Biochemist: The target is a response regulator transcription factor from a Solirubrobacterales bacterium: MPCEAAHARLDLARVLRSLAQDKAARREERQAAHTLQRLGAARTVLARATGQSGELSARELEVLSLVAKGLSDREIAQRLALSPHTVHRHVSNILVRLGESSRTAAVAHATHQGLL

The starting antibody Fv is: VH: QVQLKESGPGLVAPSQSLSITCTVSGFSRTNNSDHWVRQPPGKGLEWLGVIKPLANTYYNSALMSRVSISKDNSKSQVFLKMKSLQTDDTAMYYCARVYLRGGRDPRQSMYWGQGTSVTVSS VL: QAVVTQESALTTSPGETVTLTCRSSTGADPYGPYVNWVQEKPDHLFTGLIGGTSNRNPGVPARFSGSLIGDKAALTITGAQTEDEAIYFCALWDRHPWVFGGGTKLTVL

Backbone model:
Amino acid sequence: MPCEAAHARLDLARVLRSLAQDKAARREERQAAHTLQRLGAARTVLARATGQSGELSARELEVLSLVAKGLSDREIAQRLALSPHTVHRHVSNILVRLGESSRTAAVAHATHQGLL
Amino acid sequence: QVQLKESGPGLVAPSQSLSITCTVSGFSRTNNSDHWVRQPPGKGLEWLGVIKPLANTYYNSALMSRVSISKDNSKSQVFLKMKSLQTDDTAMYYCARVYLRGGRDPRQSMYWGQGTSVTVSS
Amino acid sequence: QAVVTQESALTTSPGETVTLTCRSSTGADPYGPYVNWVQEKPDHLFTGLIGGTSNRNPGVPARFSGSLIGDKAALTITGAQTEDEAIYFCALWDRHPWVFGGGTKLTVL
Repeated sequence: MPCEAAHARLDLARVLRSLAQDKAARREERQAAHTLQRLGAARTVLARATGQSGELSARELEVLSLVAKGLSDREIAQRLALSPHTVHRHVSNILVRLGESSRTAAVAHATHQGLL
Repeated sequence: QVQLKESGPGLVAPSQSLSITCTVSGFSRTNNSDHWVRQPPGKGLEWLGVIKPLANTYYNSALMSRVSISKDNSKSQVFLKMKSLQTDDTAMYYCARVYLRGGRDPRQSMYWGQGTSVTVSS
Repeated sequence: QAVVTQESALTTSPGETVTLTCRSSTGADPYGPYVNWVQEKPDHLFTGLIGGTSNRNPGVPARFSGSLIGDKAALTITGAQTEDEAIYFCALWDRHPWVFGGGTKLTVL
């Protein structure tokens, strides 16, 4: 029941984010994380529950590598000949696919997983 | 079905160089890292290095002055080069591909080649 | 540099459940180590079993499972079979260096 309740909170958080209710989503995510940590569950279970399945595209991996080097979205756009809007969308998609909430966390995740 | 096959020289004289080619078939994804690993006779596994999806390379620090890894994605090949071989470099040499799903942690699959024997002898 | 420790040998019988463990000298990672399990059979045949701590490779029998138990990674074989007699390596996939354990020889009698 507590593990199932934590997964339900993560599902709710995804819906809340789709409704642009980011504060409420973060609250649900924090509660789920606290429950999973109390049960001894690894970060791996939480990451599985909050991200989308699917492989990063070759372009997304290139964008993430430039984020890791400290480039801004505008600098990345210039380097890759993309619009800043397209880079912003790539960064947002990367965060969702990796189940991370920040660029720094996404870089750390990808580095630890061996993508970078 | 994914297959990796190493092709190397078999016998190498001391002080000479080694080149091994790993050919990968049955795999069409780009988010993979390719590792080289060896096993000396009667011993455990020793990691030699990796080439990451964007071609950055990382090597075992004890060997990094002698090891070079490269790849040709158009031919689905990964290359190991080692220089200045000595008899204690005698081992089975393996390539291994880790498919990095790029989504959730632990979604990794590791595929191993059958290995190629390299003997360093006069 | 991390040292990865495994049991040197274990013996089990067909039908029994056996658990192999793998521990890093640097202790538990708060984010969990990315642990891979690899089986070596005669003639130097290596097969990847488990990637990313608990993800079973395609085609690997369901009797193999991976998990974390305390500060150790574990490979559990539920209902061991005689064909499972092999050497089992764990690998700690970290940024660098990547480190293999010494291997566990599993005998099934």

Structural biologist: Every structure and binding effect we discuss is computed, not measured.

Biochemist: Numbering sequentially along each chain, is H:p.Asp105Asn predicted to strengthen or weaken binding?

Structural biologist: Neither; predicted binding stays about the same. H:Asp105, in CDR-H3, only grazes target Gln113. Asparagine removes the charge and finds no stable partner as the pose shifts. The starting design remains our reference, the best so far.

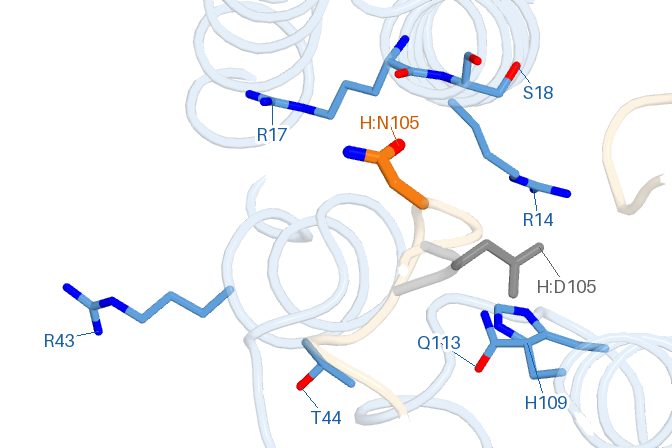
H:p.Asp105Asn, old side chain gray and new orange, with target Arg14, Arg17, His109 and Gln113 among the residues in blue. The close-ups each come from a single predicted structure, whose polar contacts are dashed; only those that persist from model to model count as bonds in the text.

Biochemist: Is it correct that H:p.Asn31Gln + H:p.Ser33Gly outperforms the reference?

Structural biologist: No, predicted performance is on par. In CDR-H1, the longer H:Gln31 keeps the contact with target Glu55 and the hydrogen bond to target Leu56's backbone, but loses target Leu115. H:Gly33 gives up a faint touch on target Gly114. The pose shifts, and new hydrogen bonds from H:Arg104 to the backbone of target Val96 and Arg97 may offset the losses.

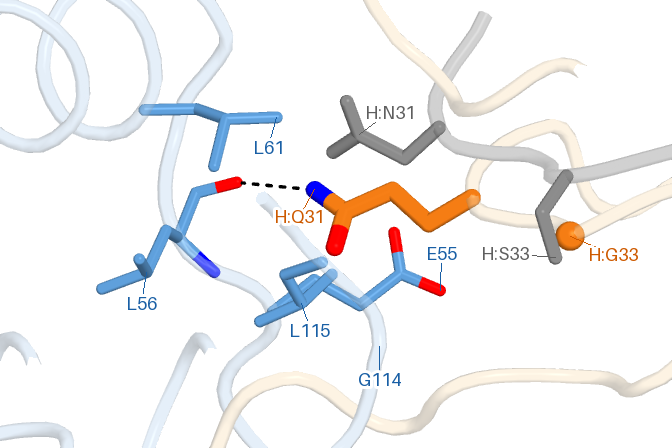
H:p.Asn31Gln + H:p.Ser33Gly with target Glu55, Leu56, Gly114 and Leu115.

Biochemist: Before I put H:p.Asp105Thr on the order sheet, does it hurt binding?

Structural biologist: No, it's predicted to be essentially neutral. Threonine trades a marginal contact with target Gln113 for one with target Arg17. Together with the asparagine mutant, this suggests the reference doesn't depend on an acid here.

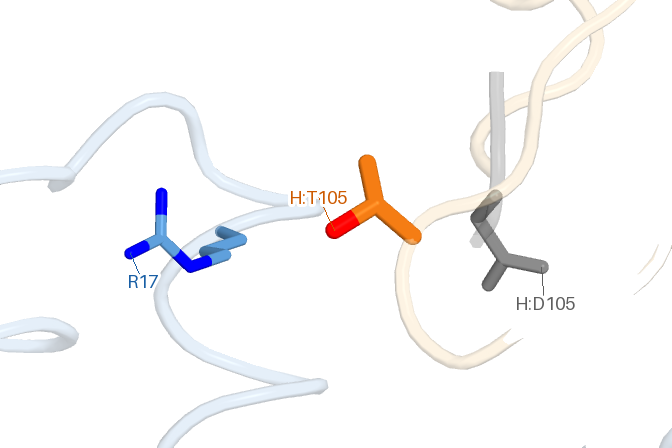
H:p.Asp105Thr with target Arg17, the old binder overlaid on the new pose.

Biochemist: Does H:p.Pro106Asp leave binding intact?

Structural biologist: Yes, modelled binding is essentially untouched. H:Pro106 in CDR-H3 has no lasting partner, whereas aspartate rests against target Gln113. In the shifted pose, L:Tyr31 gains target Ala108 while H:Pro53 loses target Leu61, apparently an even exchange.

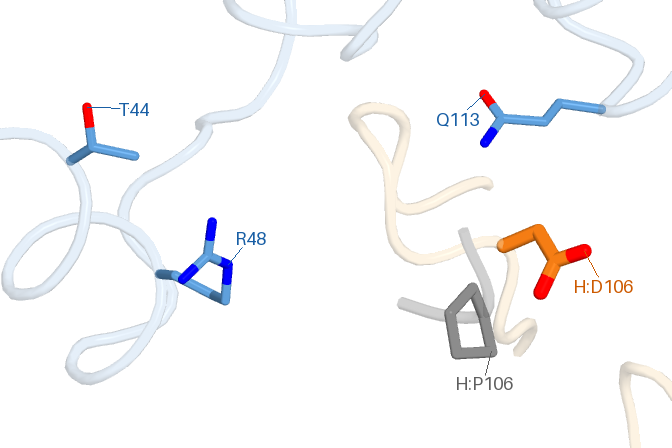
H:p.Pro106Asp with target Thr44, Arg48 and Gln113.

Biochemist: Can H:p.Tyr58His + L:p.Tyr31Thr be regarded as beneficial for engaging the target?

Structural biologist: Yes, it is predicted to be beneficial, and this mutant becomes the reference. In CDR-H2, histidine drops the tyrosine's slight contact with target Leu116. In CDR-L1, threonine brushes target His112, where tyrosine had no stable contact. The pose shifts, bringing H:Asn31 against target Leu56 and taking H:Lys52 off target Gly114. Smaller side chains may let the Fv seat better, but neither substitution can be credited alone.

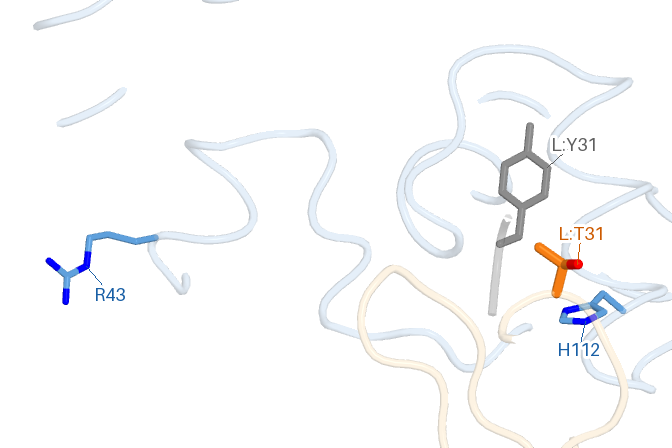
L:p.Tyr31Thr with target Arg43 and His112.

Biochemist: Is H:p.Gly102Leu predicted to strengthen or weaken binding?

Structural biologist: Neither; the prediction is about the same. H:Gly102 in CDR-H3 makes a main-chain hydrogen bond with target Gly54. Leucine keeps it in a shifted pose, adds hydrogen bonding to target Ser53, and lies against target Leu56, Leu98, Gln113 and Leu115. That largely hydrophobic patch should suit leucine, so the contacts don't explain the lack of gain.

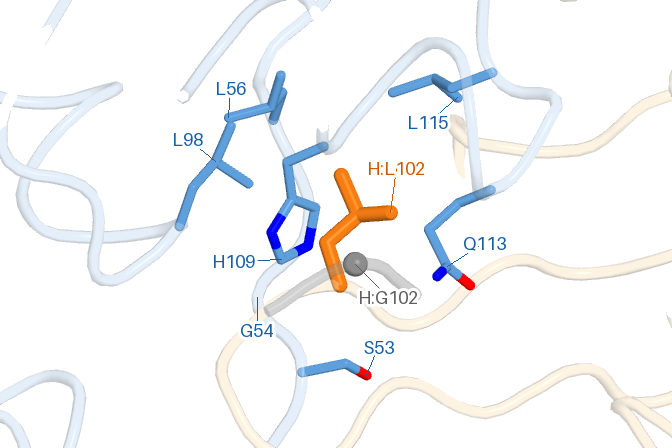
H:p.Gly102Leu with target Ser53, Gly54, Leu56, Leu98 and Leu115, the old binder overlaid on the new pose.

Biochemist: Is it correct that H:p.Asn56Tyr outperforms the reference?

Structural biologist: No, it is predicted to underperform. H:Asn56 in CDR-H2 just reaches target Leu116. Tyrosine instead hydrogen-bonds to target Lys69, and L:Arg95 gains contacts with target Thr111 and His112. Those additions don't account for the decline; perhaps the bulky ring suits this loop poorly.

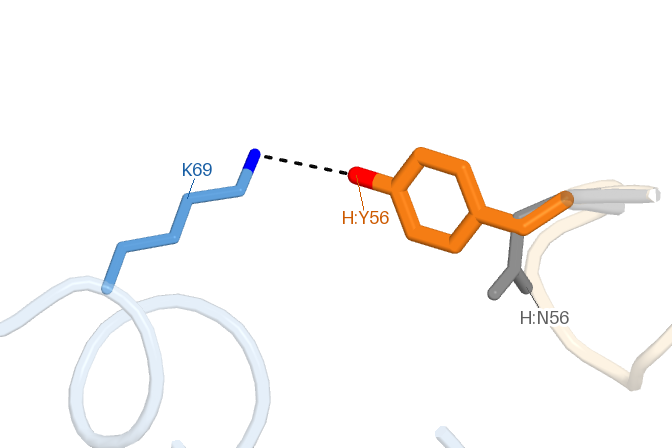
H:p.Asn56Tyr with target Lys69, the old binder overlaid on the new pose.

Biochemist: Before I order H:p.Pro106Tyr, does it hurt binding?

Structural biologist: No, it's computed to be essentially neutral. In the current reference, H:Pro106 already leans on target Gln113. Tyrosine keeps that contact and extends to target His109, but the added surface brings no clear advantage, so proline stays.

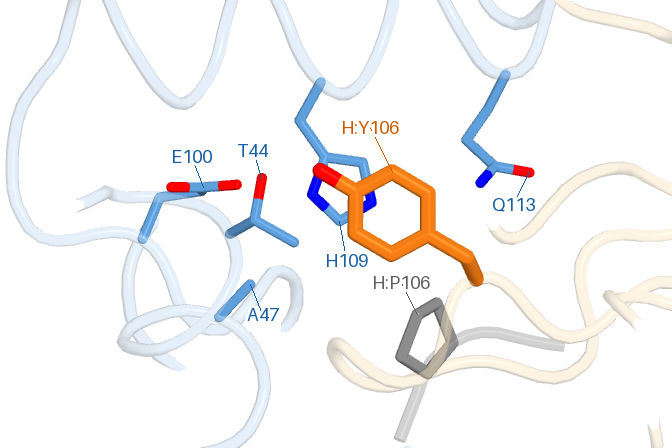
H:p.Pro106Tyr with target His109 and Gln113, the old binder overlaid on the new pose.

Biochemist: Does H:p.Leu100Ile leave binding intact?

Structural biologist: Yes, and it improves predicted binding, so it joins the reference. H:Leu100 in CDR-H3 sits against target Gly114 and Leu115; isoleucine holds both and adds target Gln113. H:Gln108 also gains a hydrogen bond to that glutamine's backbone, and H:Asp105 a salt bridge with target Arg17. Branching closer to the main chain may position the loop better while preserving its hydrophobic contact.

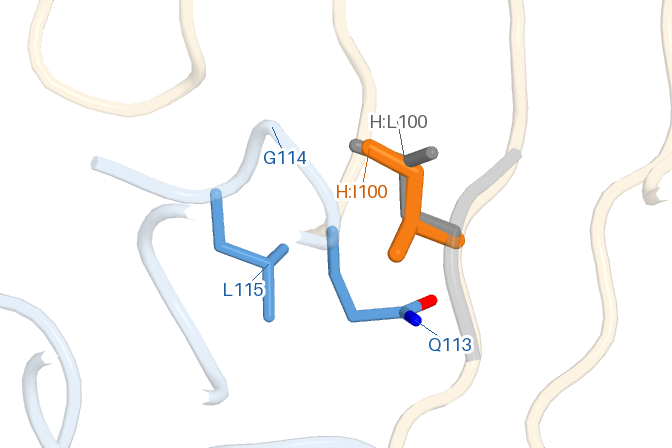
H:p.Leu100Ile with target Gln113, Gly114 and Leu115, the old binder overlaid on the new pose.

Biochemist: Can H:p.Leu54Lys be regarded as beneficial?

Structural biologist: No, it is predicted to be strongly detrimental. H:Leu54 in CDR-H2 lies against target Leu61 and Glu62 on a helix. Lysine contacts both but forms no salt bridge with the glutamate. The likely cost is a charge where leucine met leucine. Elsewhere, H:Arg104 approaches the like-charged target Arg43, and H:Asp105 loses its salt bridge.

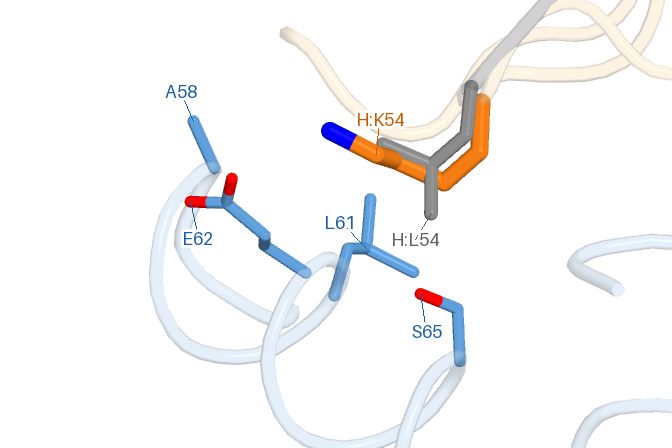
H:p.Leu54Lys with target Ala58, Leu61, Glu62 and Ser65.

Biochemist: Is H:p.Arg107Val expected to strengthen or weaken binding?

Structural biologist: Neither; expected binding hardly changes. H:Arg107 in CDR-H3 sits near target Arg17 and Arg26, all positively charged. Valine removes that presumed repulsion and skims target Gln113, but H:Asp105 loses its salt bridge with target Arg17. The effects may cancel.

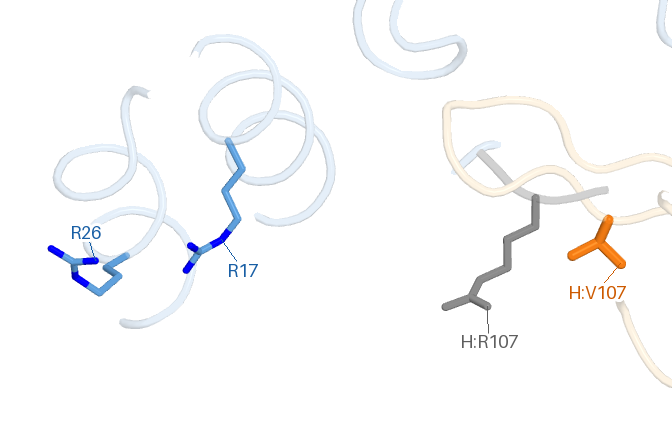
H:p.Arg107Val with target Arg17 and Arg26.

Biochemist: Is it correct that H:p.Ser33Thr outperforms the reference?

Structural biologist: Correct; it is predicted to outperform it and is carried forward. H:Ser33 in CDR-H1 hydrogen-bonds to target Gly114's backbone, whereas threonine only grazes that residue. The pose shifts: H:Thr30 gains a hydrogen bond to target Leu56's backbone and H:Pro53 meets target Leu61, while H:Ile100 leaves target Gly114. The benefit plausibly comes from this reseating, since the local contact diminishes.

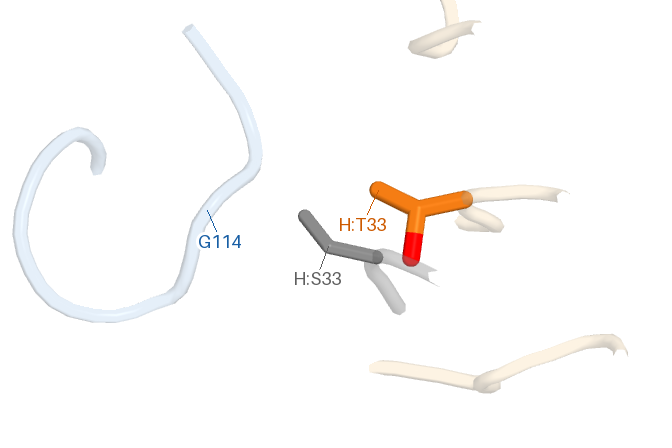
H:p.Ser33Thr with target Gly114.

Biochemist: Before I order H:p.Thr30Arg + H:p.Gly102Leu, does the pair hurt binding?

Structural biologist: No, it's essentially neutral in the prediction. In CDR-H1, arginine exchanges the threonine's hydrogen bond to target Leu56 for contact with target Ser57. H:Leu102 keeps the main-chain bond to target Gly54 and covers target Leu56, Leu98, His109, Gln113 and Leu115. The shifted pose adds hydrogen bonds from H:Lys52 and H:Gln108, yet the reference stands.

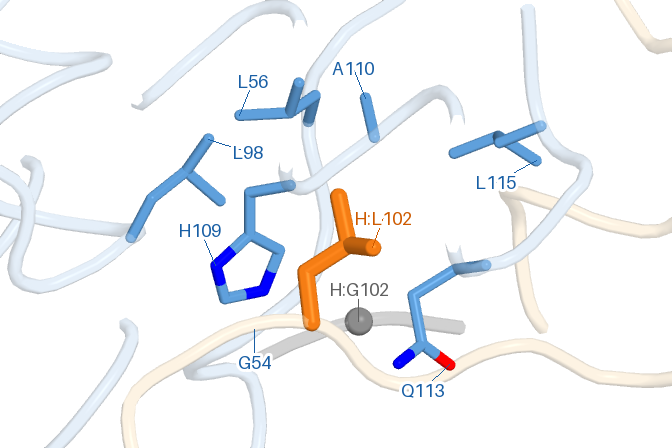
H:p.Gly102Leu with target Gly54, Leu56, Leu98, His109, Gln113 and Leu115.

Biochemist: Does H:p.Gly102Leu alone leave this reference's binding intact?

Structural biologist: Yes, predicted binding is essentially untouched. Leucine again retains glycine's bond to target Gly54 and covers the same patch. H:Lys52 gains a hydrogen bond to target Gly114's backbone and H:Gln108 one to target Gln113, but H:Thr30 loses its bond to target Leu56. Filling this space appears tolerated but unrewarded, so glycine stays.

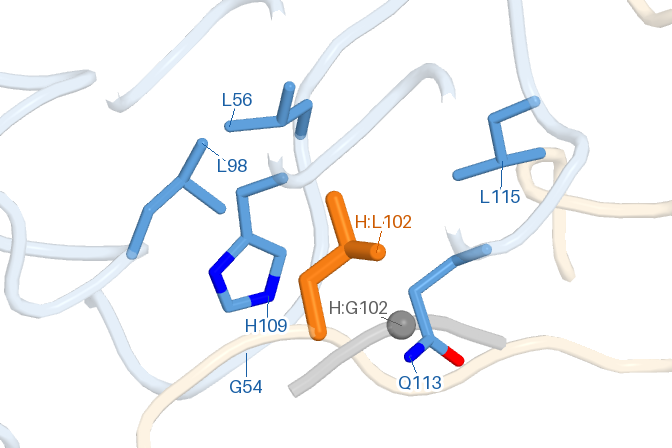
H:p.Gly102Leu with target Gly54, Leu56, Leu98, His109, Gln113 and Leu115.

Biochemist: Which design is best overall?

Structural biologist: The one carrying H:p.Ser33Thr + H:p.Tyr58His + H:p.Leu100Ile + L:p.Tyr31Thr, predicted to bind far better than the start, with a confidently modelled interface: VH: QVQLKESGPGLVAPSQSLSITCTVSGFSRTNNTDHWVRQPPGKGLEWLGVIKPLANTHYNSALMSRVSISKDNSKSQVFLKMKSLQTDDTAMYYCARVYIRGGRDPRQSMYWGQGTSVTVSS VL: QAVVTQESALTTSPGETVTLTCRSSTGADPTGPYVNWVQEKPDHLFTGLIGGTSNRNPGVPARFSGSLIGDKAALTITGAQTEDEAIYFCALWDRHPWVFGGGTKLTVL

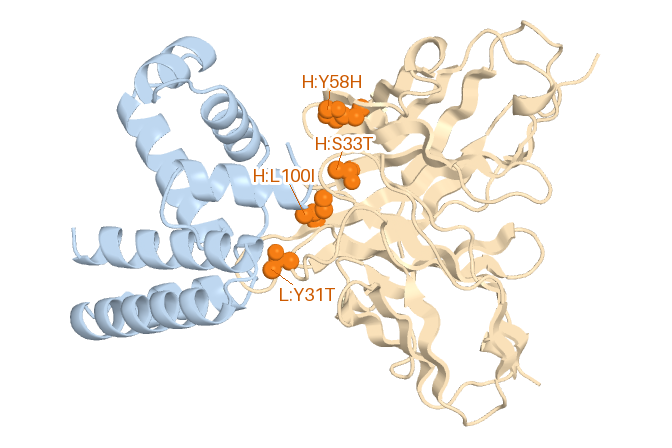
The whole final complex, target pale blue and binder pale orange, with side chains that differ from the start as orange spheres.

Biochemist: What does this target want from a binder?

Structural biologist: The predictions favor polar partners along the target's Gly54 to Leu56 loop. H:Arg29 forms a salt bridge and H:Tyr99 a hydrogen bond with target Glu55, while H:Thr30, H:Asn31 and H:Gly102 hydrogen-bond to the loop's backbone. They favor nonpolar side chains over target Leu61 and Leu115, supplied by H:Pro53, H:Leu54 and the beta-branched H:Ile100. Near the end of the target chain, H:Lys52 bonds to the backbone of target Leu116, while H:Gln108 and L:Tyr34 hold target Gln113.

They also favor H:Thr33, and H:His58 together with L:Thr31, apparently for how they seat the loops. They argue against tyrosine in place of H:Asn56 and especially lysine in place of H:Leu54. Extra bulk at H:Gly102 or H:Pro106 adds contacts without improving predicted binding.